# Mutants of a minibinder designed against a polymerase nucleotidyl transferase domain

The target was a polymerase nucleotidyl transferase domain-containing protein from Pseudomonadota, or possibly one domain of it.

Target sequence: MRPSEALEKHREDARAIIARYPLENPRIFGSTARQEDTEQSDLDILVRLTGDLTYFDLARLERELGTLIGVKVDVRTEGEFSGAMLDRISRDFVSL

Starting binder sequence: SELQAEFAMKVEAMKDILARIGSIVKNRNFKRDGNLKDFIRRLKQFKSEFQDFVEKLKENGALTKDIEKEAKKQIRRINKVISKGEKVLQ

Folding the sequences together gives this model.
């Protein structure tokens, strides 16, 4: 099942999981946001940190979302991107 | 054991994070913003948390020879990424 199809089944539960962490404004980007995803595509989610999130917490979040949705989930923070890169990926953003 | 299963999950988390952050540091597109300092700080915290967990395995009699070897490997990997990041900051 493609990430785009799987996400439609699980959107509200995915939001609930993310809400347990110091994060806001989850957005989909990449191939899933462009409707170009395949069954082998990752689900790419961008978030804004509102507090401290350890890398073990981040890994736990990715695992929880992956178990829920049934695809590999990458959760990225805004600080991982240059301003130019954020501008480019923002064209495709789909709110989670 | 439960602790040993948790170790395996922590190792997988370290592999994934180090591949991601190592790529960011290596690409050097990340030249002058304060985000690199924050990544290095968070990597050092990550290393410390992992080392604490390895000590917990030892205290509970769960630190096998194979686990210790894998832990040392991951510590070497994270030290390399931290060192590369610190060189970029200089």
């Amino acid at each position: 099942m493609r990430p785009s199809e799987a996400l439609e089944k699980h959107r509200e539960d995915a939001r609930a999981i993310i809400a347990r962490y110091p994060l806001e404004n989850p957005r989909i980007f990449g191939s899933t946001a462009r409707q170009e995803d395949t069954e082998q595509s990752d689900l790419d989610i961008l978030v804004r940190l509102t507090g401290d999130l350890t890398y073990f917490d981040l890994a736990r979040l990715e695992r929880e979302l992956g178990t829920l949705i049934g695809v590999k989930v990458d959760v990225r923070t805004e600080g991982e991107f240059s301003g130019a890169m954020l501008d480019r990926i923002s064209r495709d953003f789909v709110s989670l | 054991s439960e602790l040993q299963a948790e170790f395996a999950m922590k190792v997988e988390a370290m592999k994934d994070i180090l591949a991601r952050i190592g790529s960011i540091v290596k690409n050097r597109n990340f030249k002058r913003d304060g985000n690199l300092k924050d990544f290095i700080r968070r990597l050092k915290q990550f290393k410390s948390e992992f080392q604490d967990f390895v000590e917990k395995l030892k205290e509970n009699g769960a630190l096998t020879k194979d686990i210790e070897k894998e832990a040392k490997k991951q510590i070497r990997r994270i030290n390399k990424v931290i060192s590369k990041g610190e060189k970029v900051l200089q």

All structures and binding outcomes described here were computational predictions, not experimental measurements.

## Phe46Leu/Phe50Val

Phe46Leu/Phe50Val, in binder helix 2, was predicted to diminish binding relative to the starting design, the first baseline. Both phenylalanines had rested against target Phe56, and Phe46 also against target Tyr55. The mutant could not be placed reliably on the target. Smaller aliphatic side chains may have covered these rings less well, although neither edit was tested alone. The baseline was retained.

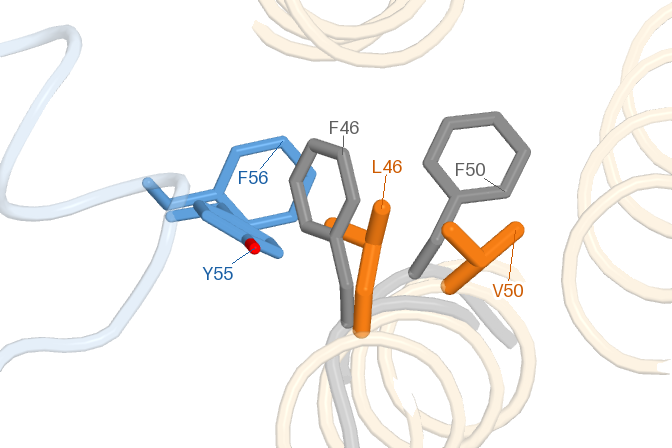
Phe46Leu/Phe50Val beside target Tyr55 and Phe56, with old side chains in gray, new ones in orange and target residues in blue. The close-ups each come from a single predicted structure, whose polar contacts are dashed; the description keeps to bonds found in a majority of the models.

## Ala13Ser/Arg42Asn

Predicted binding was greatly diminished by Ala13Ser/Arg42Asn, and both edits were dropped. Binder Ala13, in helix 1, had touched target Phe56, while Arg42, in helix 2, had lain against target Tyr55 and hydrogen-bonded to the Leu53 backbone. No dependable binding mode emerged. Serine may have been too polar beside the ring, or asparagine too short to replace arginine.

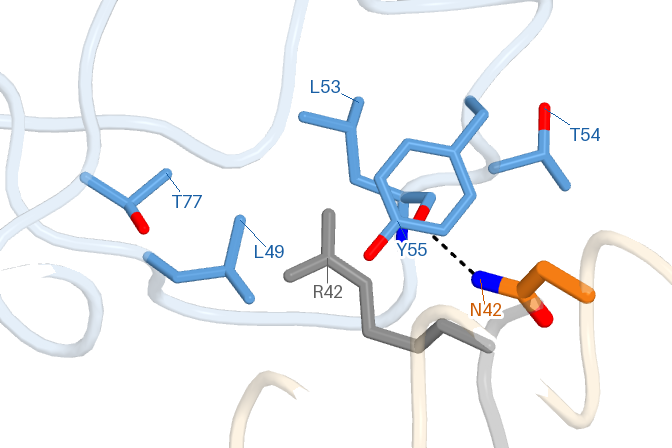
Arg42Asn with target Leu53, Tyr55 and nearby residues.

## Leu43Val/Glu49Leu

The helix 2 mutant Leu43Val/Glu49Leu was predicted to diminish binding and was not kept. Binder position 43 only grazed target Tyr55 with either side chain, and Leu49 met target Thr54 and Phe56 as glutamate had. Elsewhere, binder Met14 lost its contact with target Phe56, suggesting that packing around this ring had been disturbed.

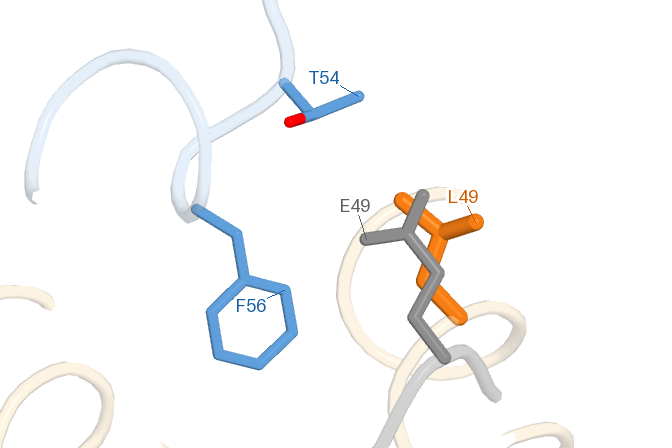
Glu49Leu beside target Thr54 and Phe56.

## Phe46Met

Phe46Met, in helix 2, was predicted to boost binding and became the baseline. Methionine kept the contacts with target Tyr55 and Phe56, and binder Gln45 gained one with target Thr54. A flexible, sulfur-containing side chain may have fitted against the two aromatic residues more comfortably than a third rigid ring.

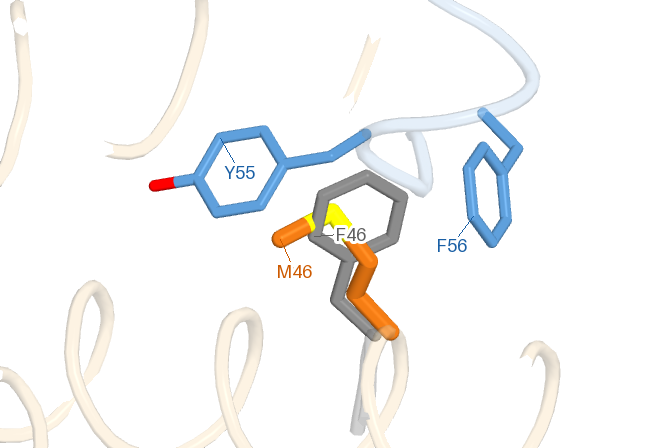
Phe46Met beside target Tyr55 and Phe56.

## Arg42Asp/Leu43Met

With Arg42Asp/Leu43Met, predicted binding was sharply diminished, so the baseline stood. Both helix 2 residues had leaned on target Tyr55, but the mutant's placement was too uncertain to assign contacts. Aspartate shortened the side chain and reversed its charge near acidic target Asp52, a plausible penalty, though Leu43Met could also have contributed.

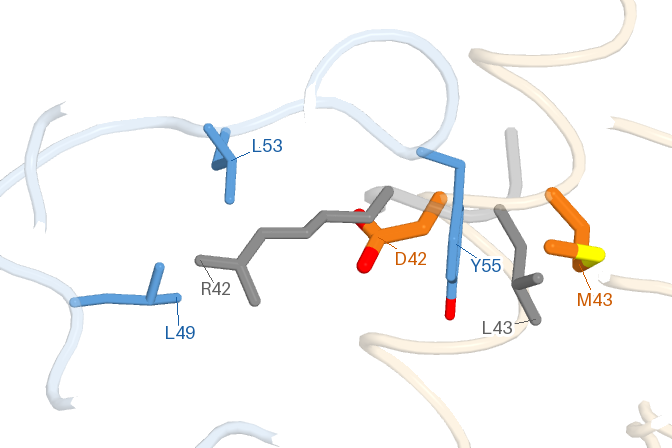
Arg42Asp/Leu43Met with target Leu49, Leu53 and Tyr55.

## Phe39His

Phe39His, in helix 2, was predicted to diminish binding and was set aside. Phenylalanine had contacted target Gly79 and Glu80. Histidine kept the Glu80 contact and hydrogen-bonded to target Tyr55, but binder Arg41 lost its salt bridge to target Asp52, and binder Gln45 left target Thr54. In this background, the new hydrogen bond apparently did not offset the lost contacts.

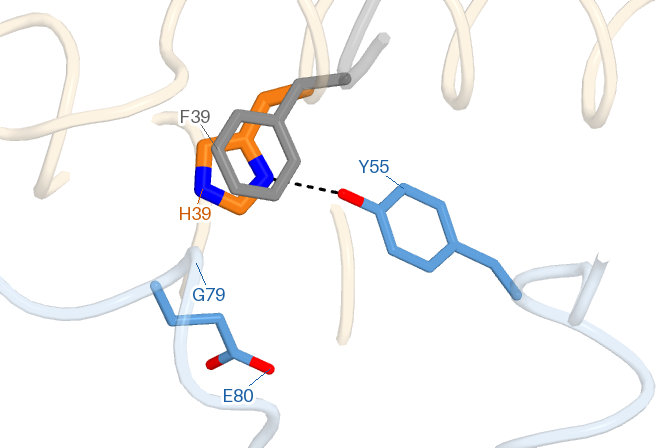
Phe39His with target Tyr55, Gly79 and Glu80.

## Phe39His/Arg42Ala

The helix 2 pair Phe39His/Arg42Ala greatly diminished predicted binding and was discarded. In the baseline, Phe39 met target Gly79 and Glu80, and Arg42 met target Tyr55; the mutant had no trustworthy docked arrangement. Because Phe39His alone had cost less, the additional loss pointed to Arg42Ala, probably because a methyl group could not reach across the tyrosine.

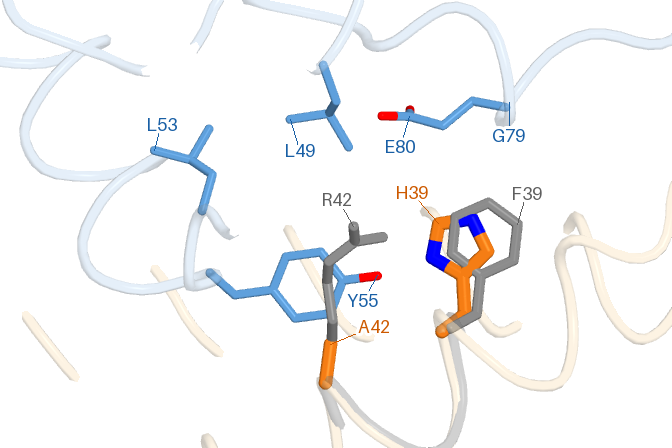
Phe39His/Arg42Ala, laid onto the earlier design's pose, with target Leu53, Tyr55, Gly79 and Glu80.

## Ile21Ser

Ile21Ser, in helix 1, was predicted to diminish binding and was not adopted. Isoleucine had packed against target Tyr55, whereas the small, polar serine made no lasting contact. Binder Arg20 also lost its bonds to target Glu62 and the Val75 backbone. Binder Phe39 exchanged target Gly79 for Tyr55, and binder Arg42 reached target Leu49 and the Gly51 backbone, but these gains apparently could not replace the hydrophobic support.

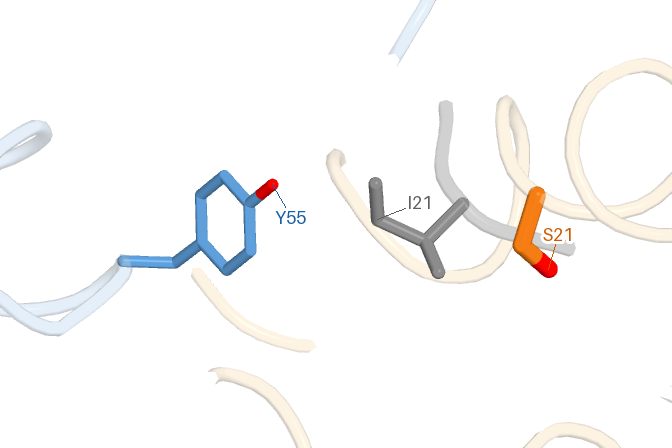
Ile21Ser beside target Tyr55.

## Arg41Lys

Predicted binding was essentially unchanged by Arg41Lys in helix 2, and arginine was retained. Lysine gave up the salt bridge to target Asp52 without finding another stable partner, and binder Arg20 lost its hydrogen bond to the target Val75 backbone. Neither interaction therefore seemed essential in this background.

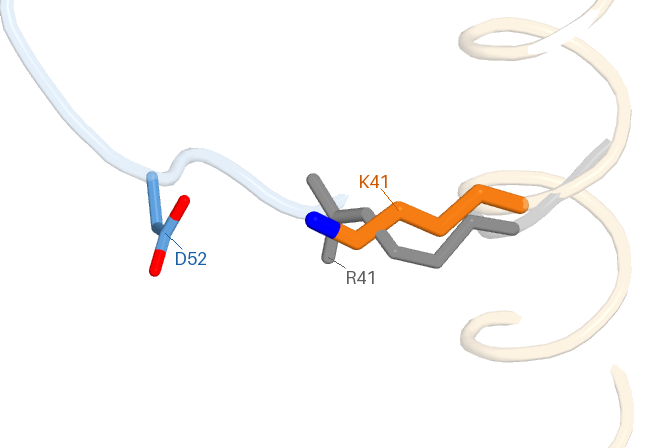
Arg41Lys beside target Asp52.

## Asp16His/Asp33Pro

Asp16His/Asp33Pro was predicted to boost binding, and both edits entered the baseline. In helix 1, His16 hydrogen-bonded to target Glu62, where aspartate had lacked a partner. Position 33, in helix 2, remained without a steady contact. Binder Arg20 switched a salt bridge from target Glu80 to Asp74, binder Lys31 gained packing and a backbone hydrogen bond with target Gly79, and binder Phe30 left target Glu80 and Phe81. Removing a negative charge near Glu62 may have helped, as may proline's restraint of the backbone, but the two were not separated.

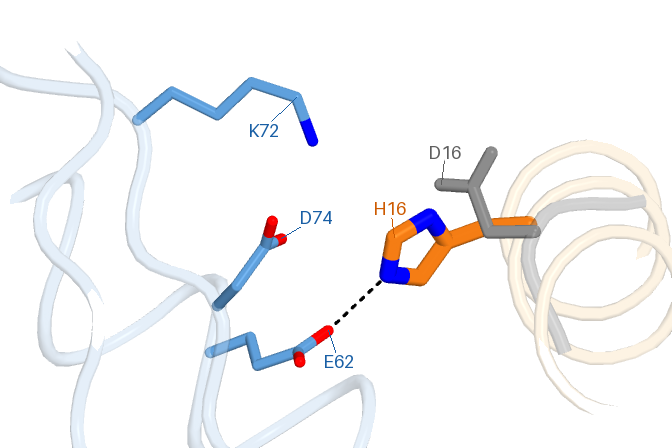
Asp16His with target Glu62, Lys72 and Asp74.

## Met46Phe

The helix 2 reversion Met46Phe diminished predicted binding, so methionine stayed. Both side chains touched target Tyr55 and Phe56, and the contacts alone did not explain the difference. Methionine had nevertheless now been favored over phenylalanine in two backgrounds, consistent with a better fit for the flexible chain.

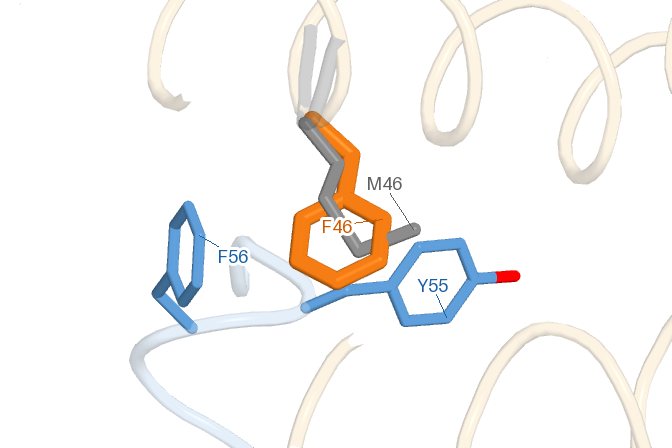
Met46Phe beside target Tyr55 and Phe56.

## Arg20Glu

Arg20Glu was predicted to diminish binding severely and was rejected. From helix 1, arginine had formed salt bridges with target Glu62 and Asp74, hydrogen-bonded to the Val75 backbone and lain against target Arg76 despite their like charges. The mutant's position on the target was unresolved. Glutamate probably turned attraction to the two carboxylates into repulsion, and its side chain could not donate the hydrogen bond.

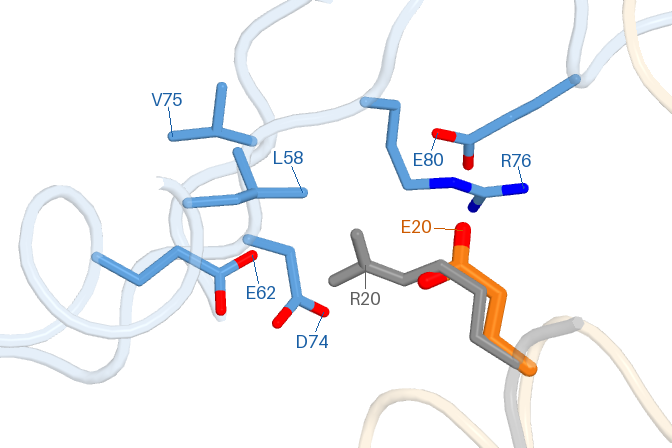
Arg20Glu, laid onto the earlier design's pose, with target Glu62, Asp74, Val75 and Arg76.

## Lys10Arg/Gln45Lys

Lys10Arg/Gln45Lys left predicted binding about the same and was not carried forward. In helix 1, Arg10 rested on target Phe56 as lysine had, suggesting that either long side chain sufficed. In helix 2, position 45 merely traded a glancing contact with target Asp52 for one with Thr54.

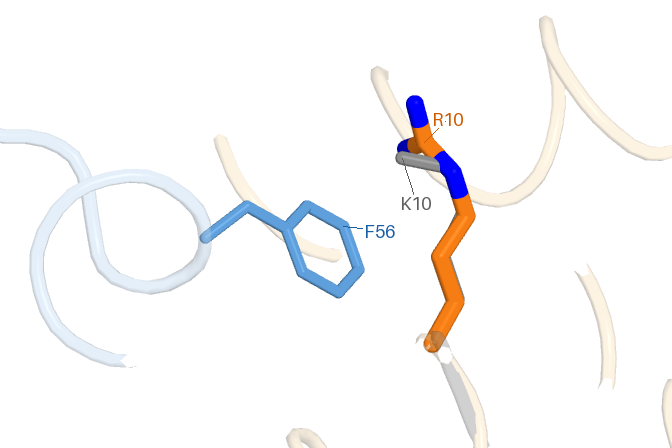
Lys10Arg beside target Phe56.

## Asn35Asp/Val88Leu

No appreciable change in predicted binding followed Asn35Asp/Val88Leu, and the baseline was kept. Aspartate, similar in shape to asparagine, preserved the contact from helix 2 to target Gly79. Binder position 88, in helix 3, did not engage the target consistently with either side chain.

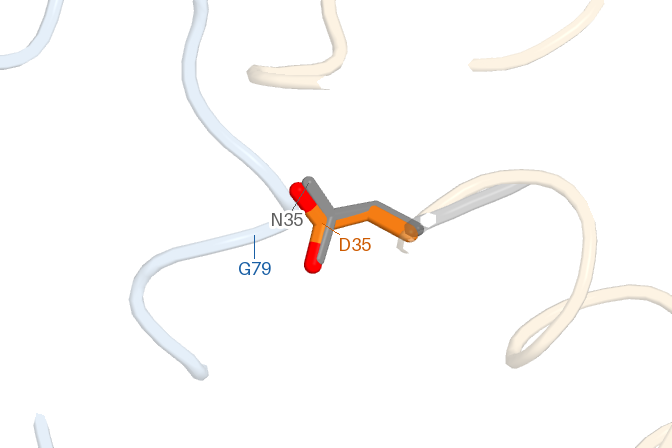
Asn35Asp beside target Gly79.

## Met46Leu/Glu49Ile

Met46Leu/Glu49Ile, in helix 2, was predicted to diminish binding and was dropped. Leu46 still met target Tyr55 and Phe56, while Ile49 kept the Phe56 contact and, with binder Gln45, gained one with target Thr54. However, binder Lys31 lost its packing and backbone hydrogen bond with target Gly79. The branched side chains may have shifted how the binder sat, but neither edit could be singled out.

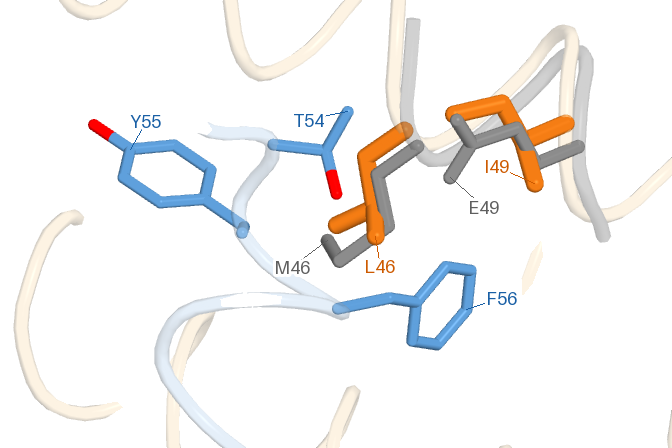
Met46Leu/Glu49Ile with target Thr54, Tyr55 and Phe56.

## Leu18Ile/Phe39His

Leu18Ile/Phe39His was predicted to boost binding and became the baseline. Position 18, in helix 1, had no persistent target contact before or after. In helix 2, His39 kept phenylalanine's contact with target Glu80 and added hydrogen bonds to target Tyr55 and the Gly79 backbone. Binder Arg20 and Arg42 gained salt bridges to target Glu80 and Asp52, respectively. Binder Asn29 formed a backbone hydrogen bond with target Phe81, while binder Lys31 released target Gly79.

Since Phe39His alone had been unfavorable earlier, its effect may have depended on Leu18Ile or the intervening Asp16His/Asp33Pro, or Leu18Ile may have supplied the gain itself.

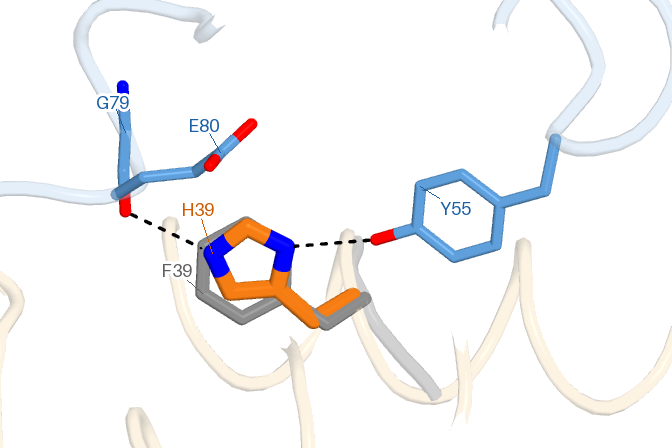
Phe39His with target Tyr55, Gly79 and Glu80.

## The resulting design and the target's preferences

The best design carried Asp16His/Leu18Ile/Asp33Pro/Phe39His/Phe46Met, which together were predicted to boost binding greatly over the start.

Final binder sequence: SELQAEFAMKVEAMKHIIARIGSIVKNRNFKRPGNLKDHIRRLKQMKSEFQDFVEKLKENGALTKDIEKEAKKQIRRINKVISKGEKVLQ

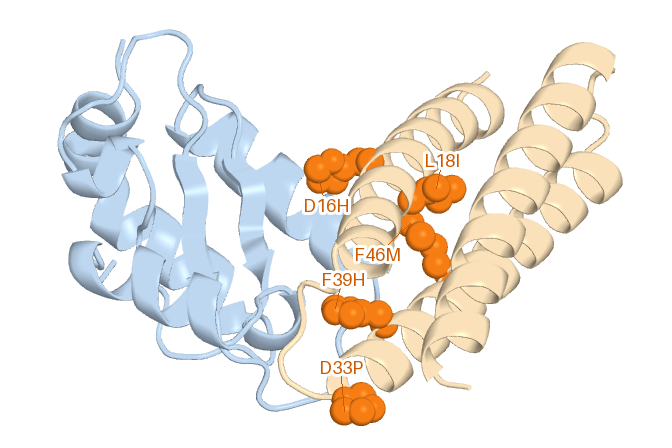
The whole final complex, with the target in pale blue, the binder in pale orange and side chains that differ from the start as orange spheres.

The predictions favored nonpolar cover for two target rings. Binder Ile17, Ile21, Arg42 and Leu43 surrounded target Tyr55, while binder Lys10, Ala13, Met14, Glu49 and Phe50 surrounded target Phe56. Binder position 46 touched both rings, and methionine was preferred there over phenylalanine.

They also favored long, positive side chains facing the target's acids: binder Arg20 against Glu62, Asp74 and Glu80, and binder Arg42 against Asp52. Histidines at binder positions 16 and 39 added hydrogen bonds, although each was favored only alongside another edit, and the backbone of binder loop residues Asn29 and Lys31 paired with that of target Phe81.

The edits tried at binder positions 10, 35, 41, 45 and 88 were tolerated. The predictions weighed most heavily against an acidic residue at position 20 and mutants that shortened Arg42. They also disfavored a small polar residue at position 21 and the paired edits that put branched aliphatic side chains at positions 46, 49 or 50.